Designing a nanobody against a VRR-NUC domain-containing protein

The nanobody covers a patch of its target, a VRR-NUC domain-containing protein, where an exposed strand edge lies beside helices, with hydrophobic side chains among charged ones.

Target sequence: MREKDIEEYLRKRAKEAGGKAYKFESPGNDGVPDRLVIFPGNNIYFVELKAPGKKPRPLQLKQMRDISSFGCEVLVIDSKDGVNEFIQEARGANG

Starting nanobody: QWQLVESGGGLVQAGGSLRLSCTASGRTFSIAVYGWYRQTAGNEREWVAYISRRGFTKYADSVKGRFTISRDNAKNTVYLQMNSLKPEDTAVYYCAADLIYFPGTRDSDDYDSWGQGTPVTVSS

Backbone model:
């Protein structure tokens, strides 16, 4: 399973759950997360996608921790199970 | 970064209950995600439970229905309520914190901060 397979699954599951996954880019700021995933009700998530078992590079971790320290939701997904768990949280964080 | 202190461990008979606490300081409690792990001698740390920033919870299959993770942002504390304890639950229990959520993976190397552990022994 490759990163692109996980990306396609994320896009599909986000859409089914009433949200949308956007490609996120910040020119001049290397290492920002790949995706911005948005659901109704001001539910916004920065998502870094990786091939299974791969970890973010140090620059990516720095950007993600900076973004998270501002109070934004940041996550790393490397599997379809990770996408399923994320969608469950985004749809019903209280349960 | 976070300073995590576990408490509440001890000796309990099978079928009994314990509540573990993990108090966090040094950084803002409410922005972190937290996990509980356990470890027996000679083995890798085993994931037990996870709680997200918004209170979403997940459990290992071996503890599902018996353990409950919760968080109290006002007290800067994460709890693990352990019911119906079995001898195989015997371990040192660790809490962990990070700013990044890794859904679908529970690799202990993913967490930034760890407590020193609280031992739990369940006698048969």
């Amino acid at each position: 399973m490759r990163e692109k397979d996980i990306e396609e699954y994320l896009r599909k599951r986000a859409k089914e759950a009433g949200g949308k996954a956007y490609k996120f880019e910040s020119p001049g700021n290397d290492g920002v997360p790949d995706r911005l995933v948005i659901f109704p009700g001001n539910n916004i998530y920065f998502v870094e996608l990786k091939a299974p078992g791969k970890k973010p590079r140090p620059l990516q971790l720095k950007q993600m921790r900076d973004i998270s320290s501002f109070g934004c939701e940041v996550l790393v997904i490397d599997s379809k199970d990770g996408v399923n768990e994320f969608i469950q949280e985004a749809r019903g964080a209280n349960g | 970064q976070w300073q995590l202190v576990e408490s509440g461990g001890g000796l309990v008979q099978a079928g009994g209950s314990l509540r573990l606490s993990c108090t966090a300081s040094g950084r803002t409690f409410s922005i972190a995600v937290y996990g509980w792990y356990r470890q027996t001698a000679g083995n890798e740390r085993e994931w037990v439970a996870y709680i997200s920033r918004r209170g979403f919870t997940k459990y290992a299959d071996s503890v599902k229905g018996r353990f409950t993770i919760s968080r109290d942002n006002a007290k800067n504390t994460v709890y693990l309520q352990m019911n119906s304890l079995k001898p195989e639950d015997t371990a040192v229990y660790y809490c962990a914190a990070d700013l990044i959520y890794f859904p679908g993976t529970r690799d202990s190397d993913d967490y930034d901060s760890w407590g020193q552990g609280t031992p739990v022994t369940v006698s048969s």

Every structure and binding outcome here comes from computation, not experiment.

At the start, the binder's CDR3 loop pairs with the target strand at V74 and V76, while CDR2 sits near target E73 and E89. Each variant is made from, and compared with, the best design so far, called the template.

1. Q: Does D to N at position 110 give the target a stronger partner? A: Yes, a stronger one is predicted. This CDR3 residue trades its salt bridge with target K55 for a hydrogen bond, and binder R53 gains a hydrogen bond to the backbone of target S68. A neutral amide may suffice because binder D107 already pairs with that lysine. This becomes the template.

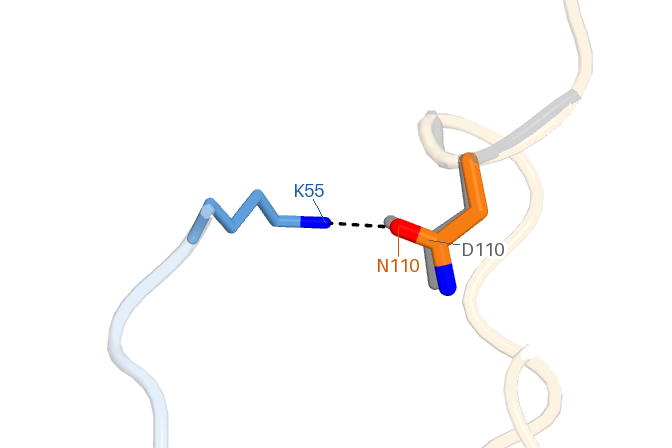
D to N at position 110 beside target K55, with the old side chain gray, the new one orange and the target blue. Throughout, dashed lines are the polar contacts of just the one model drawn; a bond that most other predictions lack is treated as absent in the text.

2. Q: Which way does binding move with R to Y at position 53 and D to Y at position 107? A: Downward, in the prediction. In CDR2, R53 hydrogen-bonds to the backbone of target S68 and C72, whereas tyrosine only rests against target E73. Binder positions 107 and 110 both lose target K55, although binder D112 gains a salt bridge to target R65. Either edit could be responsible.

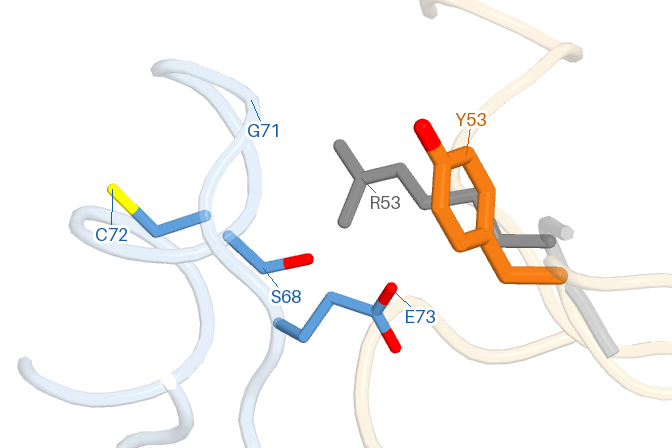
R to Y at position 53, with target S68, G71, C72 and E73.

3. Q: Would you keep or drop F to S at position 102? A: Drop it; predicted binding suffers. The CDR3 phenylalanine lies against target V76, which serine hardly reaches, and binder N110 loses its bond to target K55. A small polar group probably leaves the valine poorly covered.

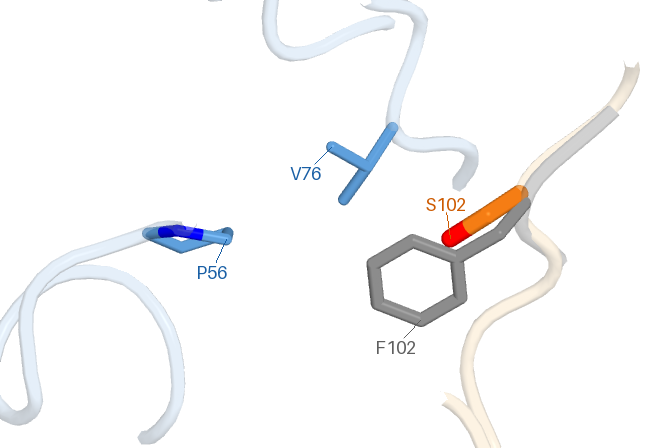
F to S at position 102, with target P56 and V76.

4. Q: Would you expect I to L at position 100 to destabilise the complex? A: No, modelled stability stays about the same. Both CDR3 side chains touch target M64 and R65, with leucine exchanging target L75 for V74. The site seems to accept either hydrophobic shape. The template keeps isoleucine.

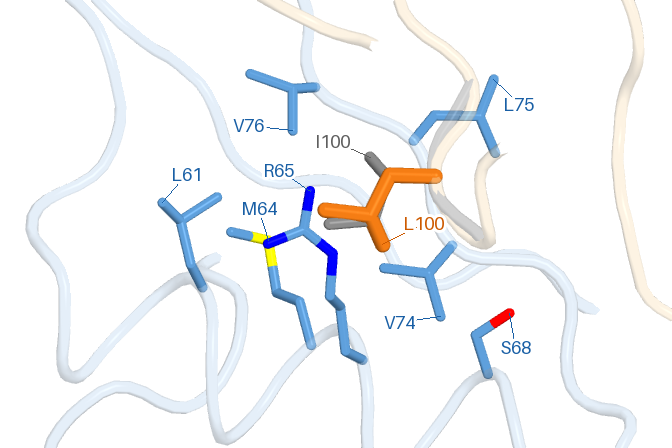
I to L at position 100, with target M64, R65, V74 and L75.

5. Q: In short, what should Y to W at position 101 do? A: It is expected to enhance binding. This CDR3 residue keeps its backbone pairing with target V74 and V76. It gives up tyrosine's hydrogen bonds to target E85 and E89, but still lies against both and L75, and now reaches target F86. Binder D112 also gains a salt bridge to target R65. The larger ring's packing plausibly outweighs the lost bonds, and the edit is carried forward.

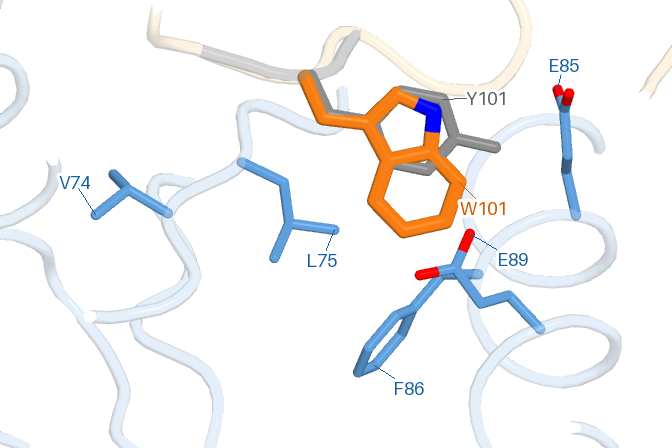
Y to W at position 101, with target V74, L75, E85, F86 and E89.

6. Q: Would F to I at position 56, with D to A at position 98, raise or lower binding? A: Neither; computed binding is about level. In CDR2, isoleucine retains target E89 but loses Q88. In CDR3, alanine gives up the salt bridge to target R65. A new salt bridge from binder R53 to target E73 may offset these losses. The template stands.

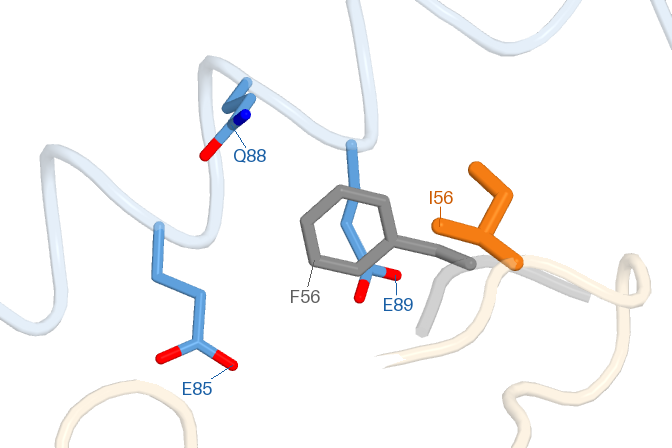
F to I at position 56, with target E85, Q88 and E89.

7. Q: Does I to L at position 31 make a stronger partner than the template? A: Yes, by prediction. The CDR1 isoleucine only grazes target S68 and S69, while leucine settles against S69, although binder W101 loses contact with target E85. Branching farther from the backbone may fit this helix surface better. The template takes the edit.

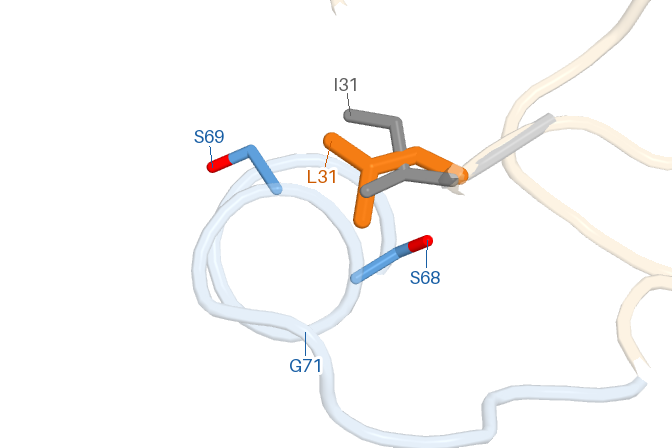
I to L at position 31, with target S68, S69 and G71.

8. Q: Where does binding go with I to Q at position 100? A: Predicted binding falls steeply. Isoleucine nestles against target M64, R65 and L75, and a polar amide may be costly to bury there. The variant cannot be placed reliably on the target, so its contacts are unknown. Isoleucine stays.

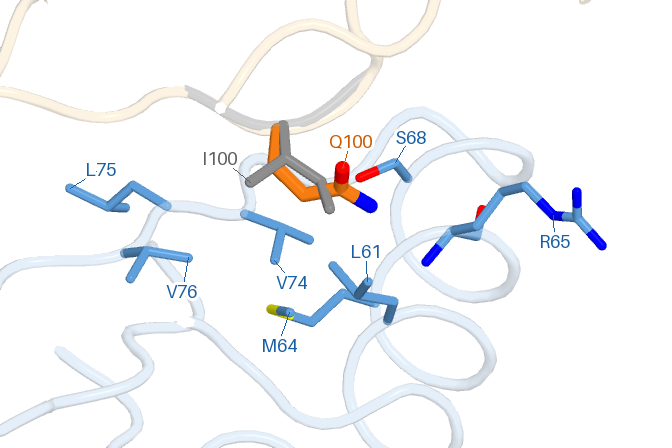
I to Q at position 100, with target M64, R65, V74 and L75.

9. Q: Should we keep or drop R to N at position 53? A: Drop it; modelled binding suffers badly. The template's arginine hydrogen-bonds to the backbone of target S68, G71 and C72, and to the S68 side chain. Asparagine bonds to target E73 instead, and binder L99 loses packing against target R65 and S68. The amide is probably too short to replace arginine's network.

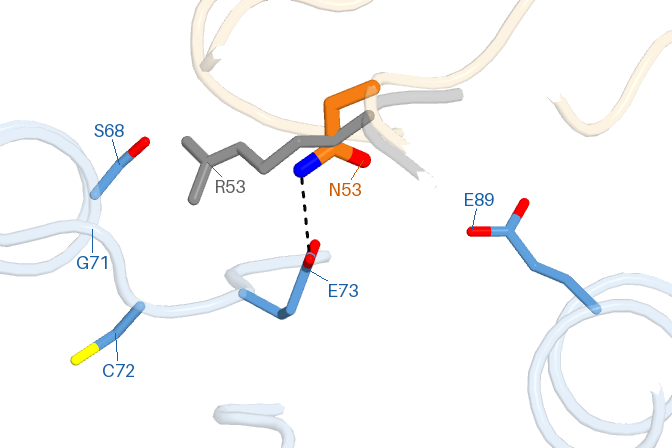
R to N at position 53, with target S68, G71, C72 and E73.

10. Q: Would R to T at position 53 destabilise the complex? A: Yes, a large loss of stability is predicted. Threonine also swaps that network for a hydrogen bond to target E73. Binder P103 gains contact with target I77 and E85, apparently too little to compensate. The template is unchanged.

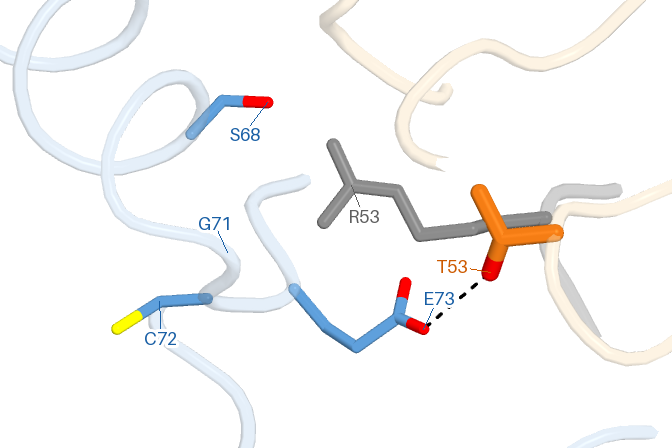
R to T at position 53, with target S68, G71, C72 and E73.

11. Q: Briefly, what is the effect of S to A at position 52 with D to Q at position 98? A: Essentially none is expected. In CDR2, alanine touches target E89 where serine made a hydrogen bond, and glutamine loses the salt bridge to target R65. New bonds from the backbones of binder R53 and R54 to target E89 may restore the balance. Neither edit is retained.

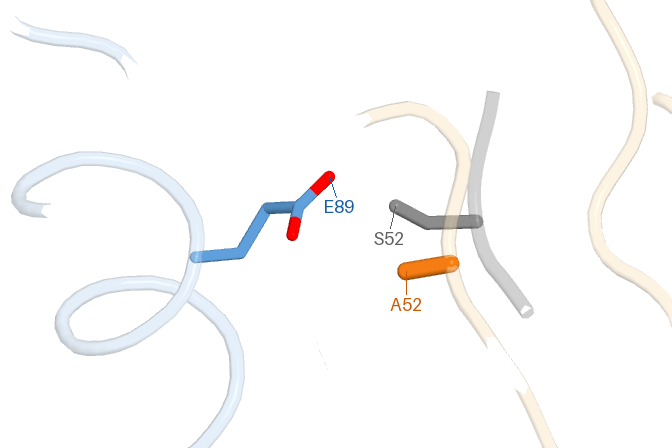
S to A at position 52, with target E89.

12. Q: Would D to L at position 98 raise or lower binding? A: It is predicted to lower it. Leucine loses the salt bridge to target R65 and finds no lasting contact, while binder R27 gains a hydrogen bond to target S69. The variants carrying alanine or glutamine here lose that bridge too, yet hold level, so the contacts alone do not explain this decline. Aspartate stays.

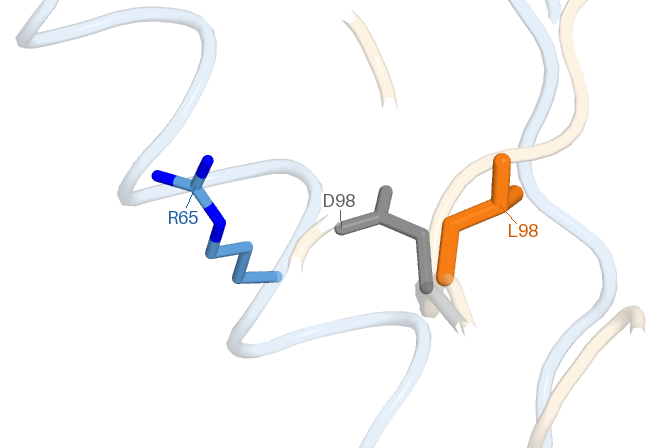
D to L at position 98, with target R65.

13. Q: Do Y to L at position 34 and K to L at position 58 give the target a stronger partner? A: Yes, in the computed comparison. Position 34, in CDR1, has no persistent target contact before or after, and position 58, in CDR2, touches target E85 either way. Binder Y50 loses its hydrogen bond to that glutamate, but binder W101, F102 and P103 gain packing against target E85, P56 and I77 respectively. CDR3 may be seated better, though neither edit can take the credit alone. Both enter the template.

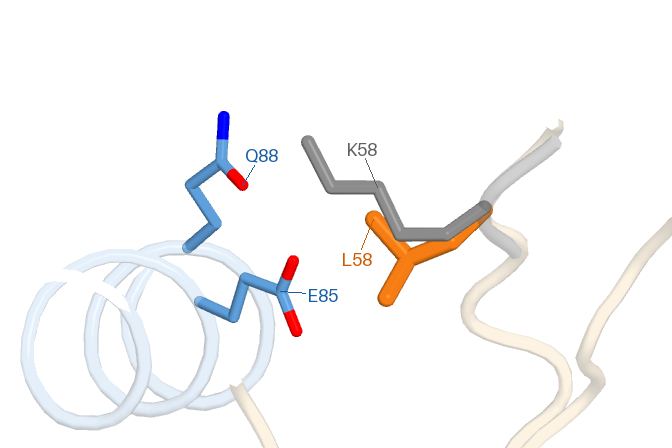
K to L at position 58, with target E85 and Q88.

14. Q: Which direction does binding take with S to D at position 52? A: Downward, as modelled. Serine sits against target E89, so aspartate brings two negative charges together. Repulsion probably outweighs a new salt bridge from binder R54 to the same glutamate. Serine stays.

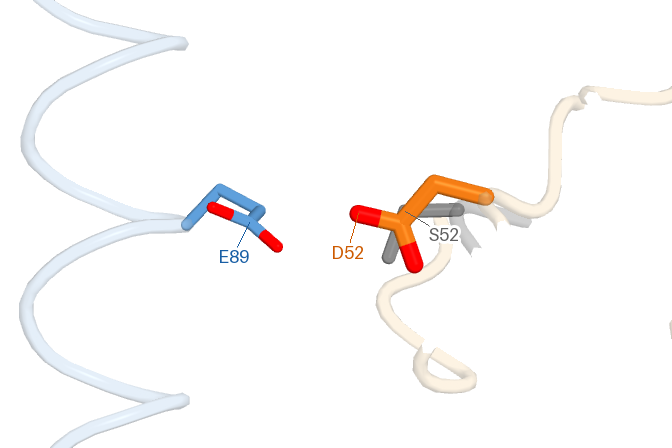
S to D at position 52, with target E89.

15. Q: Would you keep or drop R to S at position 53? A: Drop it; predicted binding is far weaker. Serine bonds to target E73 in place of arginine's bonds to target S68, G71 and C72. No other contacts change, which strengthens the inference that those bonds matter.

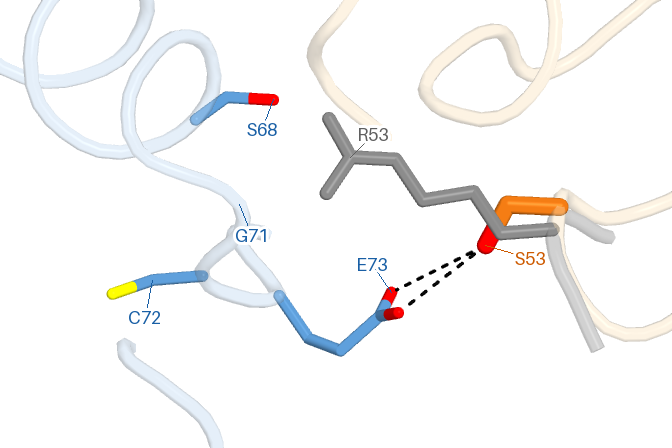
R to S at position 53, with target S68, G71, C72 and E73.

16. Q: Would R to Y at position 53, with D to R at position 107, destabilise the complex? A: Yes, severely, by prediction. Tyrosine again gives up arginine's hydrogen bonds to lean on target E73. Binder R107 gains a salt bridge to target D78, but puts a positive charge beside target K55, aspartate's former partner. Repulsion may add to the loss, though the two edits cannot be separated. Both are discarded.

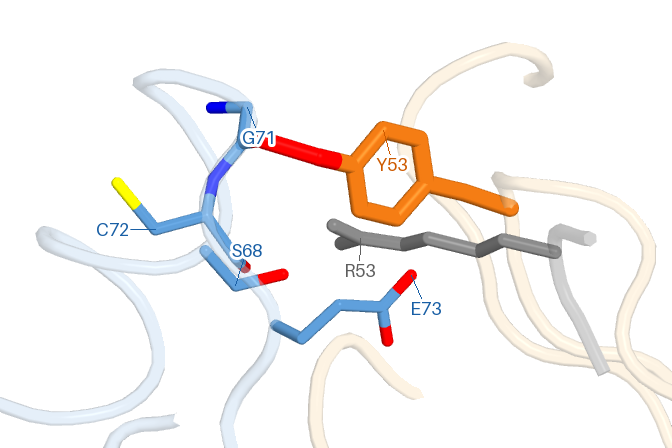
R to Y at position 53, with target S68, G71, C72 and E73.

The best design is variant 13, predicted to bind far better than the start, with a confidently modelled interface. It carries I to L at position 31, Y to L at position 34, K to L at position 58, Y to W at position 101 and D to N at position 110.

Final nanobody: QWQLVESGGGLVQAGGSLRLSCTASGRTFSLAVLGWYRQTAGNEREWVAYISRRGFTLYADSVKGRFTISRDNAKNTVYLQMNSLKPEDTAVYYCAADLIWFPGTRDSDNYDSWGQGTPVTVSS

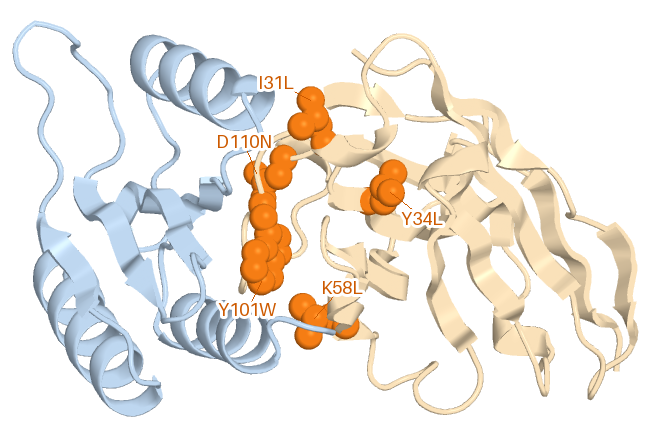
The final complex, with the target pale blue, the binder pale orange and the side chains that differ from the start as orange spheres.

So what does this target want from a binder? The predictions favor arginine at position 53, reaching the backbone of target S68, G71 and C72. They favor a hydrophobic CDR3 centre along the target strand: isoleucine or leucine at 100, tryptophan at 101 and phenylalanine at 102. Around it, they favor leucine at 31, leucines at 34 and 58 as a pair, and asparagine at 110, which shares target K55 with binder D107.

They disfavor replacing binder R53, putting polar side chains at 100 or 102, leucine at 98, and an acid at 52 beside target E89. A positive charge at 107 is also suspect, though it is never tested alone.